# Side-chain swaps in a nanobody against a BolA family regulator

The target is a BolA family transcriptional regulator from Rhodobacterales: MQVRLIIQNKLEKVFKPHTLNVIDESYKHVGHIGYRPEGETHFRVEMKSTAFKGLNRLEMQRQVFKVLKNEMNNQIHALSLHLSE

The starting nanobody, numbered straight along the chain rather than by an antibody scheme: QVQLQQSGGGLVQAGGSLRLSCAASGRTSSLKIMGWFRQAPGKEREFVGGIYLNKTRPTYADSVRGRFTISRDDAKATVYLQMNSLKPEDTAVYYCATSSEWLDLRYPESYAIWGQGTQVTVSS

Predicted structure:
């Protein structure tokens, strides 16, 4: 299963978002240091969910990174988050 | 229990290069992220680049991509910022920062511990 879909499924299950976009941004790192890009290593998440009601940005981030802990240990090299209620 | 000591910086002509250092001391094994930020007078603190410490590939702000490079010496618990092709608009106080949590590298609130700051001045 693609890393993007793993992220999407996990976030949908936990946050029940009304909008969710998981964007592979690995293309921004093509050609650096001579390595071939692995694809699916740099992601941007745009998510709106009522689960974030009353939370500041740091608190929202903590919830998302807690859910994606395994992926941060393995496949994800960088994760940027655009979160709101 | 963790402290960041910055070194490097100074005055350089446009087109020149500088390398900044950020050495962590104390209980460094728990650190998850390191970031570089900069702040020019009268402006907000701006993300420059950062890295998740379990990974090898940094993330950079668009304004510095291709000109700045983050590297590491894990034995010295030190992160470097190599700045090439410097422009007058790169003039700022540069800060390194770290946290023991995995968080979004781009936001200052993600970082619990900050270095003291190093002035970089690029003359035209």
């Amino acid at each position: 299963m693609q890393v993007r879909l793993i992220i999407q499924n996990k976030l949908e299950k936990v946050f029940k978002p009304h909008t969710l976009n998981v964007i592979d941004e690995s293309y921004k790192h093509v050609g650096h240091i001579g390595y071939r890009p692995e694809g699916e290593t740099h992601f941007r998440v745009e998510m709106k969910s009522t689960a974030f009601k009353g939370l500041n940005r740091l608190e929202m981030q903590r919830q998302v990174f807690k859910v994606l802990k395994n992926e941060m240990n393995n496949q994800i090299h960088a994760l940027s988050l655009h979160l709101s209620e | 229990q963790v402290q960041l000591q910055q070194s490097g910086g100074g005055l350089v002509q446009a087109g020149g290069s500088l390398r900044l250092s950020c050495a962590a001391s104390g209980r460094t094994s728990s650190l998850k992220i390191m970031g570089w930020f900069r702040q020019a007078p009268g402006k907000e603190r701006e993300f420059v680049g950062g890295i998740y410490l379990n990974k090898t590939r940094p993330t950079y702000a668009d304004s510095v991509r291709g000109r700045f490079t983050i590297s590491r010496d894990d034995a010295k618990a030190t992160v470097y910022l190599q700045m090439n092709s410097l422009k007058p608009e790169d003039t700022a106080v540069y800060y390194c920062a770290t946290s023991s949590e995995w968080l979004d590298l781009r936001y200052p609130e993600s970082y619990a511990i900050w270095g003291q700051g190093t002035q970089v001045t690029v003359s035209s």

Every structure and outcome here comes from computation, and no affinity has been measured.

## 1. Is the E101M variant predicted to be a stronger binder?

No, it is predicted to be far weaker than the starting design, which remains the reference for comparison. The binder's E101, in CDR3, forms a salt bridge with R62 on a target helix. Methionine has similar reach but no charge, and the variant cannot be placed reliably on the target. The charge pair appears to be an important anchor.

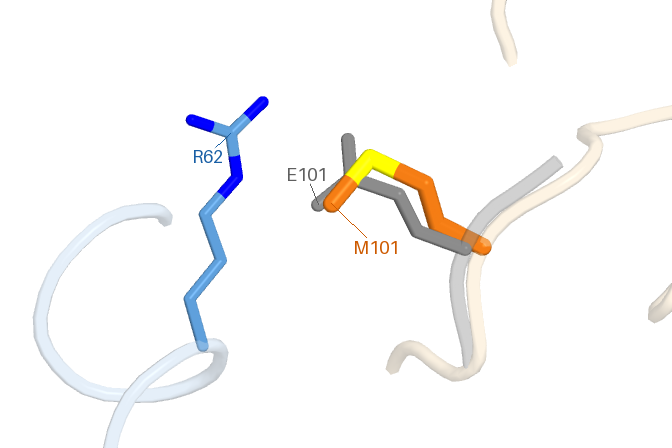
E101M beside target R62, with the old side chain gray, the new one orange and target residues blue. Throughout, dashed lines are the polar contacts of just the one model drawn; the text goes by what most predictions agree on, which may be fewer bonds.

## 2. Do Y52E and L103R disrupt the binder's predicted association with the target?

Yes, severely, and both are dropped. In CDR2, Y52 rests against target F65, M72 and A78 and hydrogen-bonds to the backbone of L79. In CDR3, L103 lies against target L58, Q61 and R62. No trustworthy complex emerges after the swaps. Each puts a charge into a largely nonpolar contact, and the arginine may also repel R62, but their effects cannot be separated.

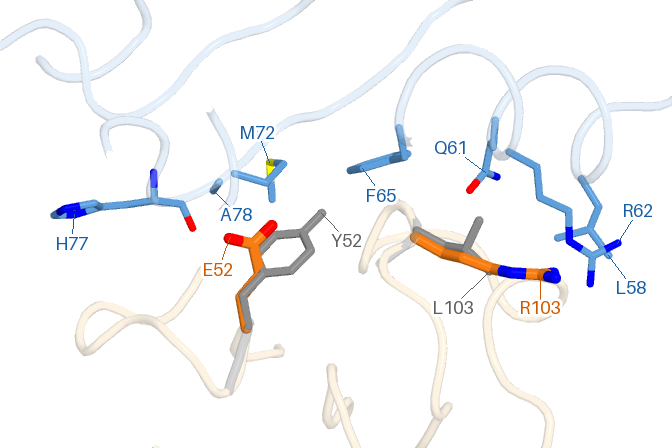
Y52E and L103R laid onto the earlier design's pose, near target L58, R62, F65, M72 and A78.

## 3. If you tried D104I, what outcome for binding would you predict?

A steep decline, so the reference stands. The binder's D104, in CDR3, links a target helix and strand: its backbone hydrogen-bonds to Q61, while its side chain sits against S80 and hydrogen-bonds to the backbone of L81. Isoleucine cannot make that side-chain bond, which may explain why the variant's placement becomes uncertain.

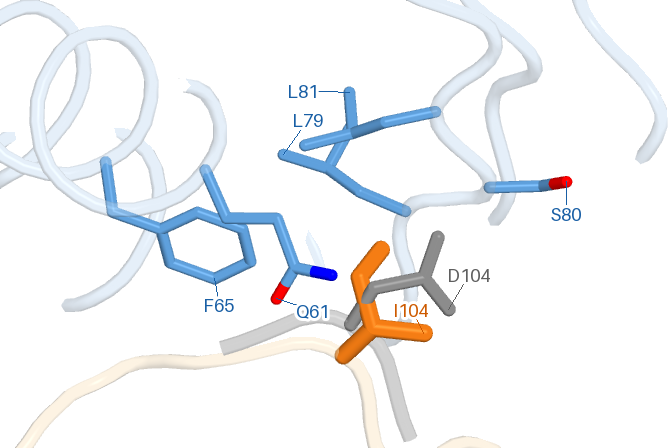
D104I with target Q61, F65, L79, S80 and L81.

## 4. Is the Y107N variant expected to bind more strongly?

No, it is expected to bind about as well, and the swap is not kept. The binder's Y107, in CDR3, leans on target R57 and hydrogen-bonds to the backbone of L81, whereas asparagine only grazes Q61. Some CDR2 hydrogen bonds also disappear, while binder K55 gains contact with target M72. The contacts do not explain why these losses cost so little.

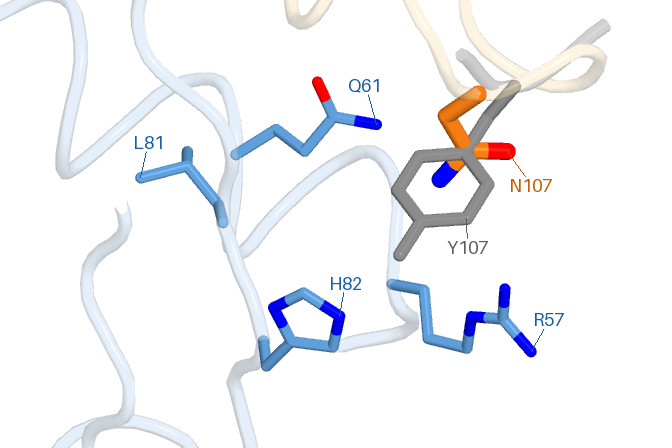
Y107N with target R57, Q61, L81 and H82.

## 5. Does L103F disrupt the modelled association?

No, association is predicted to improve, and this variant becomes the reference. Phenylalanine keeps leucine's contacts with target L58 and R62, though not Q61. Its broad ring probably covers the leucine and the arginine's hydrocarbon stem better.

Other binder residues adjust: P58 gains a backbone hydrogen bond to target H42, R106 bonds to H82, and E109 meets L58. R106 also loses its packing with target S80, and both R106 and Y107 give up their bonds to the L81 backbone.

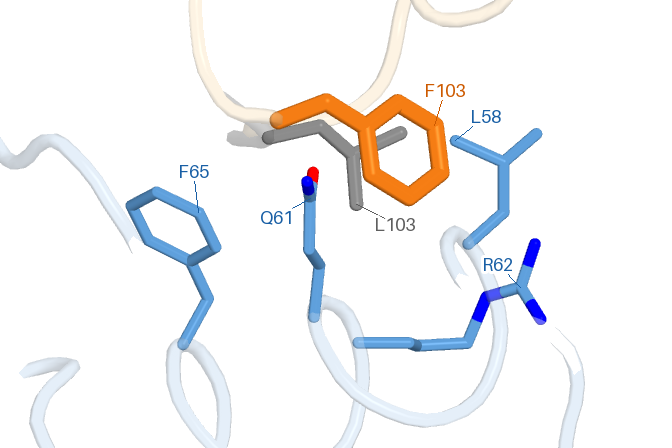
L103F with target L58, Q61, R62 and F65.

## 6. What would you expect W102E to do to binding?

Essentially nothing, by prediction, so tryptophan stays. In the reference, CDR3's W102 spreads across target F65, K69 and M72, while glutamate reaches only F65. Binder Y52 and N54 lose hydrogen bonds to the target backbone, but binder R57 bonds to target H77 and framework Y60 settles against target H29 and V30. Those gains may offset the missing ring.

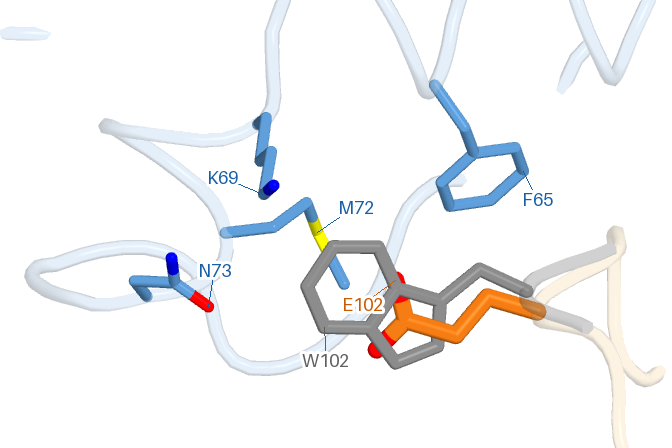
W102E with target F65, K69, M72 and N73.

## 7. Is the Y107F variant a stronger binder in the model?

No, it is predicted to bind about as well, and the reference is unchanged. Phenylalanine lies against target R57 just as tyrosine does. The swap removes only the hydroxyl, which has no hydrogen bond to the target in this reference and so seems dispensable.

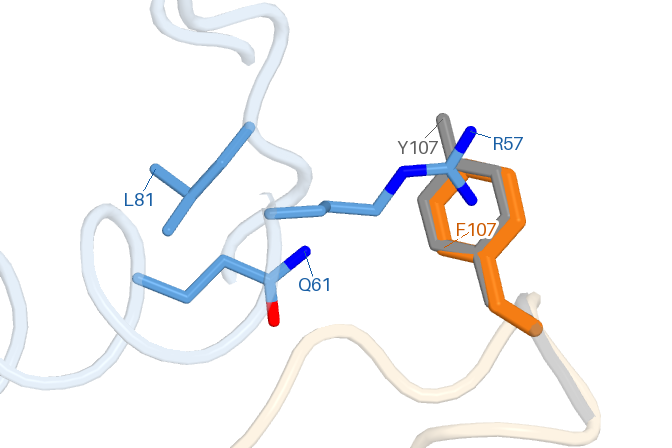
Y107F with target R57, Q61 and L81.

## 8. Is S110A predicted to disrupt association with the target?

No, it is predicted to promote association, and the reference now carries S110A along with L103F. The binder's S110, in CDR3, hydrogen-bonded to target Q61 in the starting design but by now only skims Q61 and L58. Alanine just brushes L58. Removing an underused hydroxyl beside a nonpolar residue may help, though such faint contacts leave the reason uncertain.

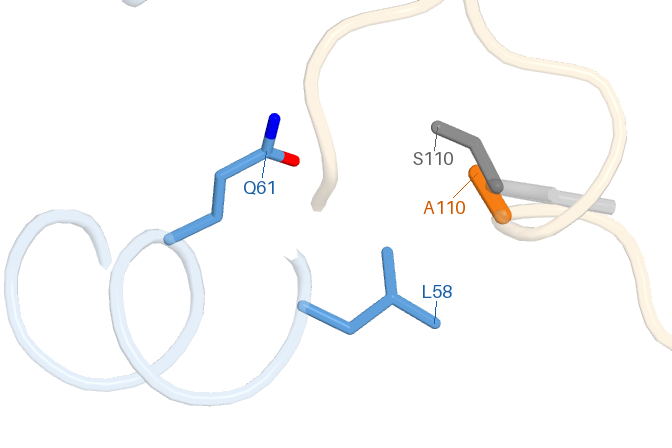
S110A with target L58 and Q61.

## 9. If you tried F103L, what change in binding would you predict?

A decline, so phenylalanine is retained. The restored leucine touches target L58 but lacks the ring's contact with R62. Binder R106 recovers its contact with target S80 and its hydrogen bond to the L81 backbone, apparently without making up the difference. This supports the idea that broad coverage of the helix matters here.

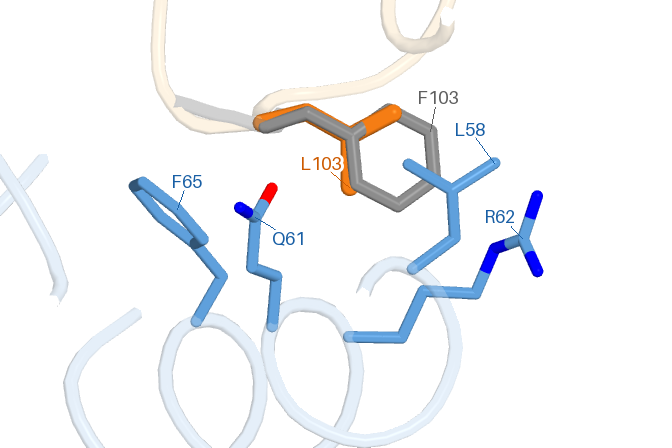
F103L with target L58, Q61, R62 and F65.

## 10. Is the variant with S30I and N54P a stronger predicted binder?

Yes, it is predicted to be stronger, and both swaps join the reference. Binder position 30, in CDR1, makes no lasting target contact with either side chain. In CDR2, N54 hydrogen-bonds to the backbone of target M72, and proline gives that up.

The gains are in the binder's framework: Y60 meets target H29 and V30, and G66 forms a backbone-to-backbone hydrogen bond with V30. Meanwhile, binder K55 loses its packing with target I76, and binder R65 its bond to the target K28 backbone. Proline may stiffen CDR2 in a useful shape, but neither swap can be credited alone.

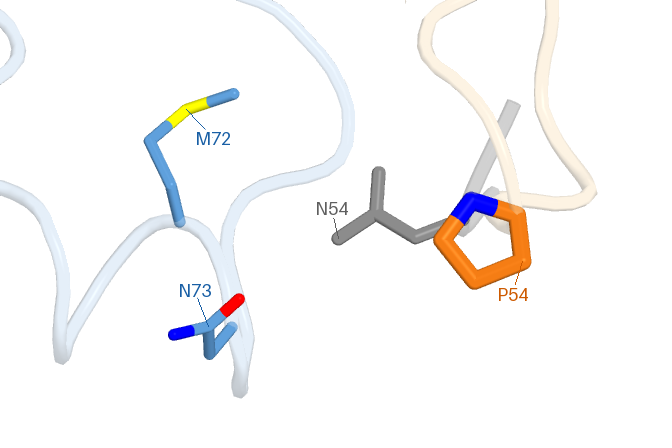
N54P with target M72 and N73.

## 11. Do D104T and R106E disrupt the computed association?

Yes, association is predicted to weaken, and neither is kept. Threonine at 104 hydrogen-bonds to target Q61 and nestles among Q61, F65, S80 and L81, but lacks aspartate's bond to the L81 backbone. In CDR3, R106 only grazes the target strand, as does its glutamate replacement. Binder R57 and Y60 also lose bonds to target H77 and H29, respectively. The missing L81 bond is a plausible cause, although the charge reversal at 106 could contribute.

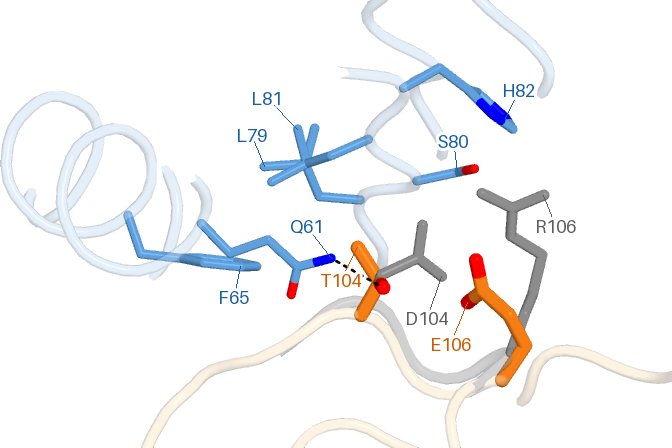
D104T and R106E with target Q61, F65, S80, L81 and H82.

## 12. What outcome for binding would you anticipate from Y52R?

A predicted decline, so tyrosine stays. Arginine keeps contact with target M72 and hydrogen-bonds to the backbones of M72, I76 and H77, but abandons tyrosine's contacts with F65, A78 and L79. Binder K55 simultaneously loses its own bonds to M72 and I76. Arginine thus seems to take over a neighbor's partners while leaving the ring's nonpolar site poorly filled, and new contacts elsewhere do not compensate.

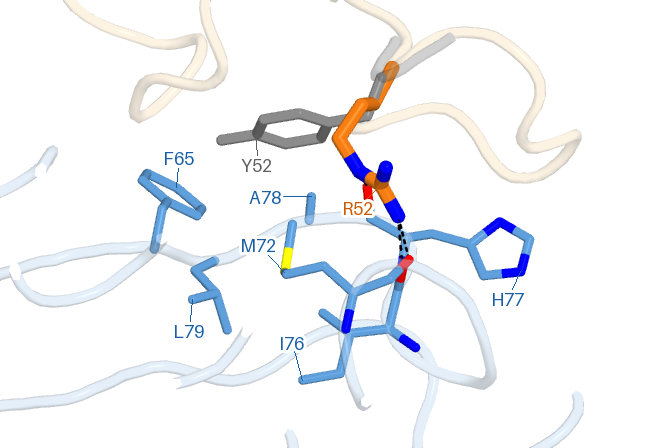
Y52R with target F65, M72, I76, H77, A78 and L79.

## 13. Is the S99N variant predicted to bind more tightly?

No, it is predicted to bind about as well, and serine stays. Neither residue at this CDR3 position touches the target consistently. Exchanging one small polar side chain for another probably leaves the interface with little to respond to.

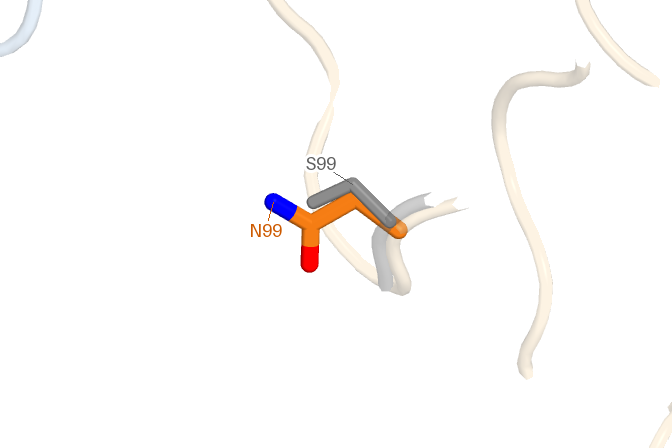
S99N, with no target residue close enough to be drawn.

## 14. Does K55G disrupt the predicted association?

Yes, association is expected to weaken, and the swap is discarded. The binder's K55, in CDR2, lies along target H77 and hydrogen-bonds to the backbones of M72, N74 and I76, where a helix gives way to a loop. Lysine's positive tip suits the exposed carbonyls typical of a helix end. Glycine loses these contacts and may loosen CDR2, which would fit binder R57 also losing its salt bridge to target E38 and its bond to H77.

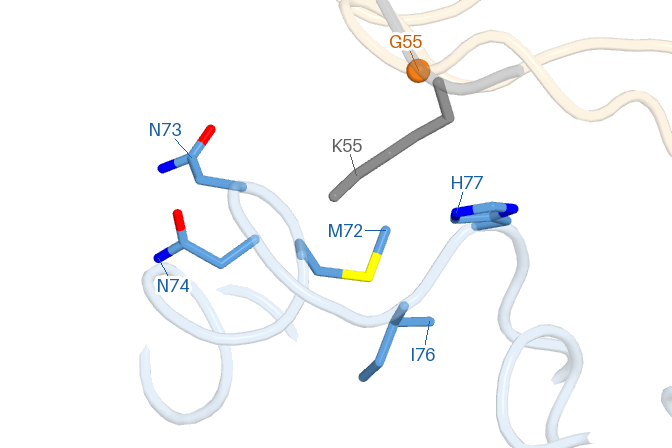
K55G with target M72, N73, N74, I76 and H77.

## 15. If you tried Y52E with Y107W, what would you predict for binding?

A large decline, and the reference stands. The swaps replace the binder's ring against target F65, M72 and A78 with a carboxylate and enlarge the ring against target R57. The resulting complex is too uncertain to read contacts from. Y52E is the likelier culprit, given its earlier showing with L103R and the cost of Y52R, but it is never tested alone, and tryptophan's bulk could also interfere.

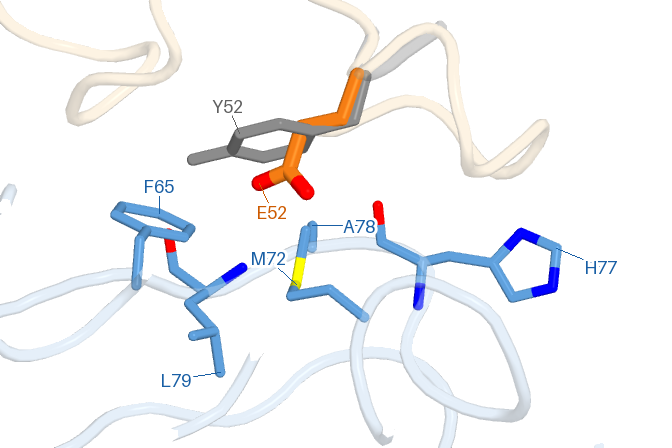
Y52E laid onto the earlier design's pose, near target F65, M72, H77, A78 and L79.

## 16. Is the Y107H variant a stronger binder by prediction?

No, it is predicted to be weaker, so tyrosine remains. Histidine keeps the contact with target R57 and adds a hydrogen bond to it. However, binder Y60 and G66 let go of target V30, and binder D104 loses contact with target S80. Since asparagine and phenylalanine were tolerated in earlier references, these indirect losses seem a better explanation than any strict need for tyrosine.

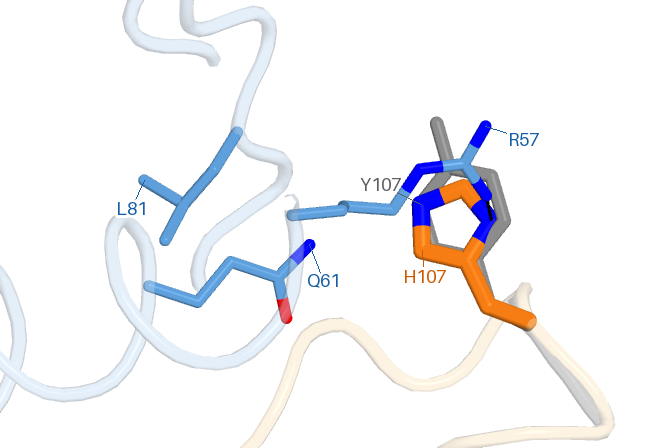
Y107H with target R57, Q61 and L81.

## 17. Does F103L disrupt the modelled association once S30I and N54P are present?

Yes, association is again predicted to weaken, and phenylalanine stays. As before, leucine reaches target L58 but not R62. This time, binder Y60 and G66 also lose their hold on target V30. The preference for the ring therefore persists in different versions of the binder.

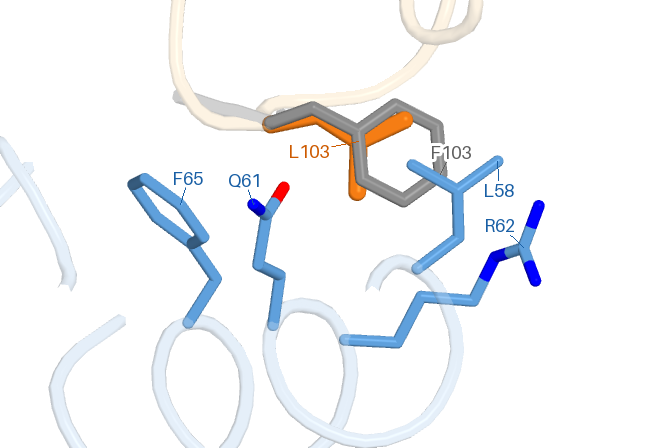
F103L with target L58, Q61, R62 and F65.

## 18. What would you expect for binding if you tried R57K in the binder?

Essentially no predicted change, and the swap is not adopted. The binder's R57, in CDR2, forms a salt bridge with target E38, hydrogen-bonds to Y35, and holds H77 through packing and a bond from its own backbone. Lysine preserves the E38 and H77 interactions and touches T41, though the Y35 bond and the link between binder G66 and target V30 disappear. A long, positive side chain seems sufficient.

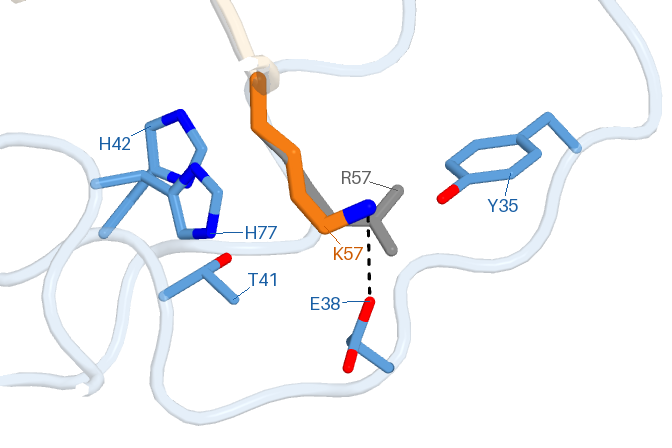
Binder swap R57K with target Y35, E38, T41, H42 and H77.

## 19. Is the variant with T59L and D104M predicted to be a stronger binder?

No, it is predicted to be far weaker, with no dependable binding arrangement, and both swaps are dropped. The binder's T59, in CDR2, rests against target H29, where leucine would add bulk. Methionine at 104 cannot reproduce aspartate's hydrogen bond to the target L81 backbone. That echoes D104I, though T59L may share the blame.

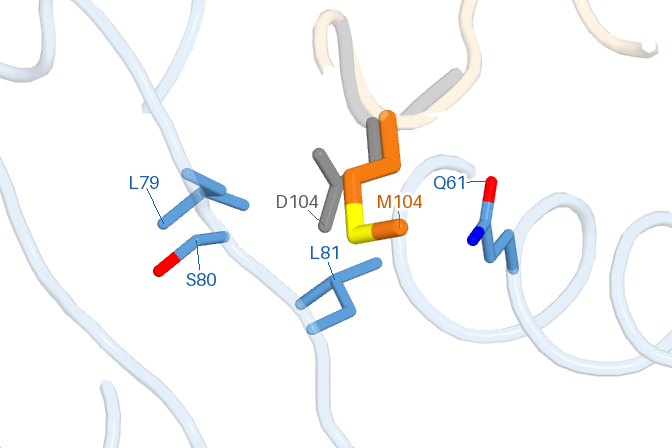
D104M laid onto the earlier design's pose, near target Q61, L79, S80 and L81.

## What does this target want from a binder?

The best design overall carries S30I, N54P, L103F and S110A. It is predicted to bind far better than the start, with a confidently modelled interface.

Its sequence is: QVQLQQSGGGLVQAGGSLRLSCAASGRTSILKIMGWFRQAPGKEREFVGGIYLPKTRPTYADSVRGRFTISRDDAKATVYLQMNSLKPEDTAVYYCATSSEWFDLRYPEAYAIWGQGTQVTVSS

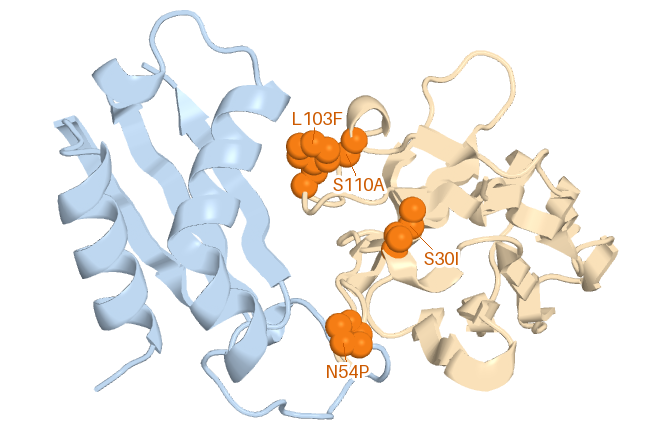
The whole final complex, with the target pale blue, the binder pale orange and side chains that differ from the start as orange spheres.

In CDR3, the predictions favor a negative charge at 101 facing target R62, a phenylalanine ring at 103 over target L58 and R62, and aspartate at 104 to bond with the target L81 backbone. Alanine is preferred to serine at 110. Binder E109 pairs with target R57 in both the first and final designs, though it is never varied.

In CDR2, they favor tyrosine at 52 against target F65, M72 and A78, lysine at 55 for the backbone around target M72 to I76, and either arginine or lysine at 57 facing target E38. I30 and P54 are favored as a pair, accompanied by framework contacts from Y60 and G66 to the target's H29–V30 loop.

Binder positions 99 and 102 tolerate the swaps tried, and 107 tolerates some, though not histidine. The predictions argue against a charge at 52, nonpolar replacements at 101 or 104, a return to leucine at 103, and removing the side chain at 55. They also caution against judging a swap by its new hydrogen bonds, which can come at the expense of contacts elsewhere.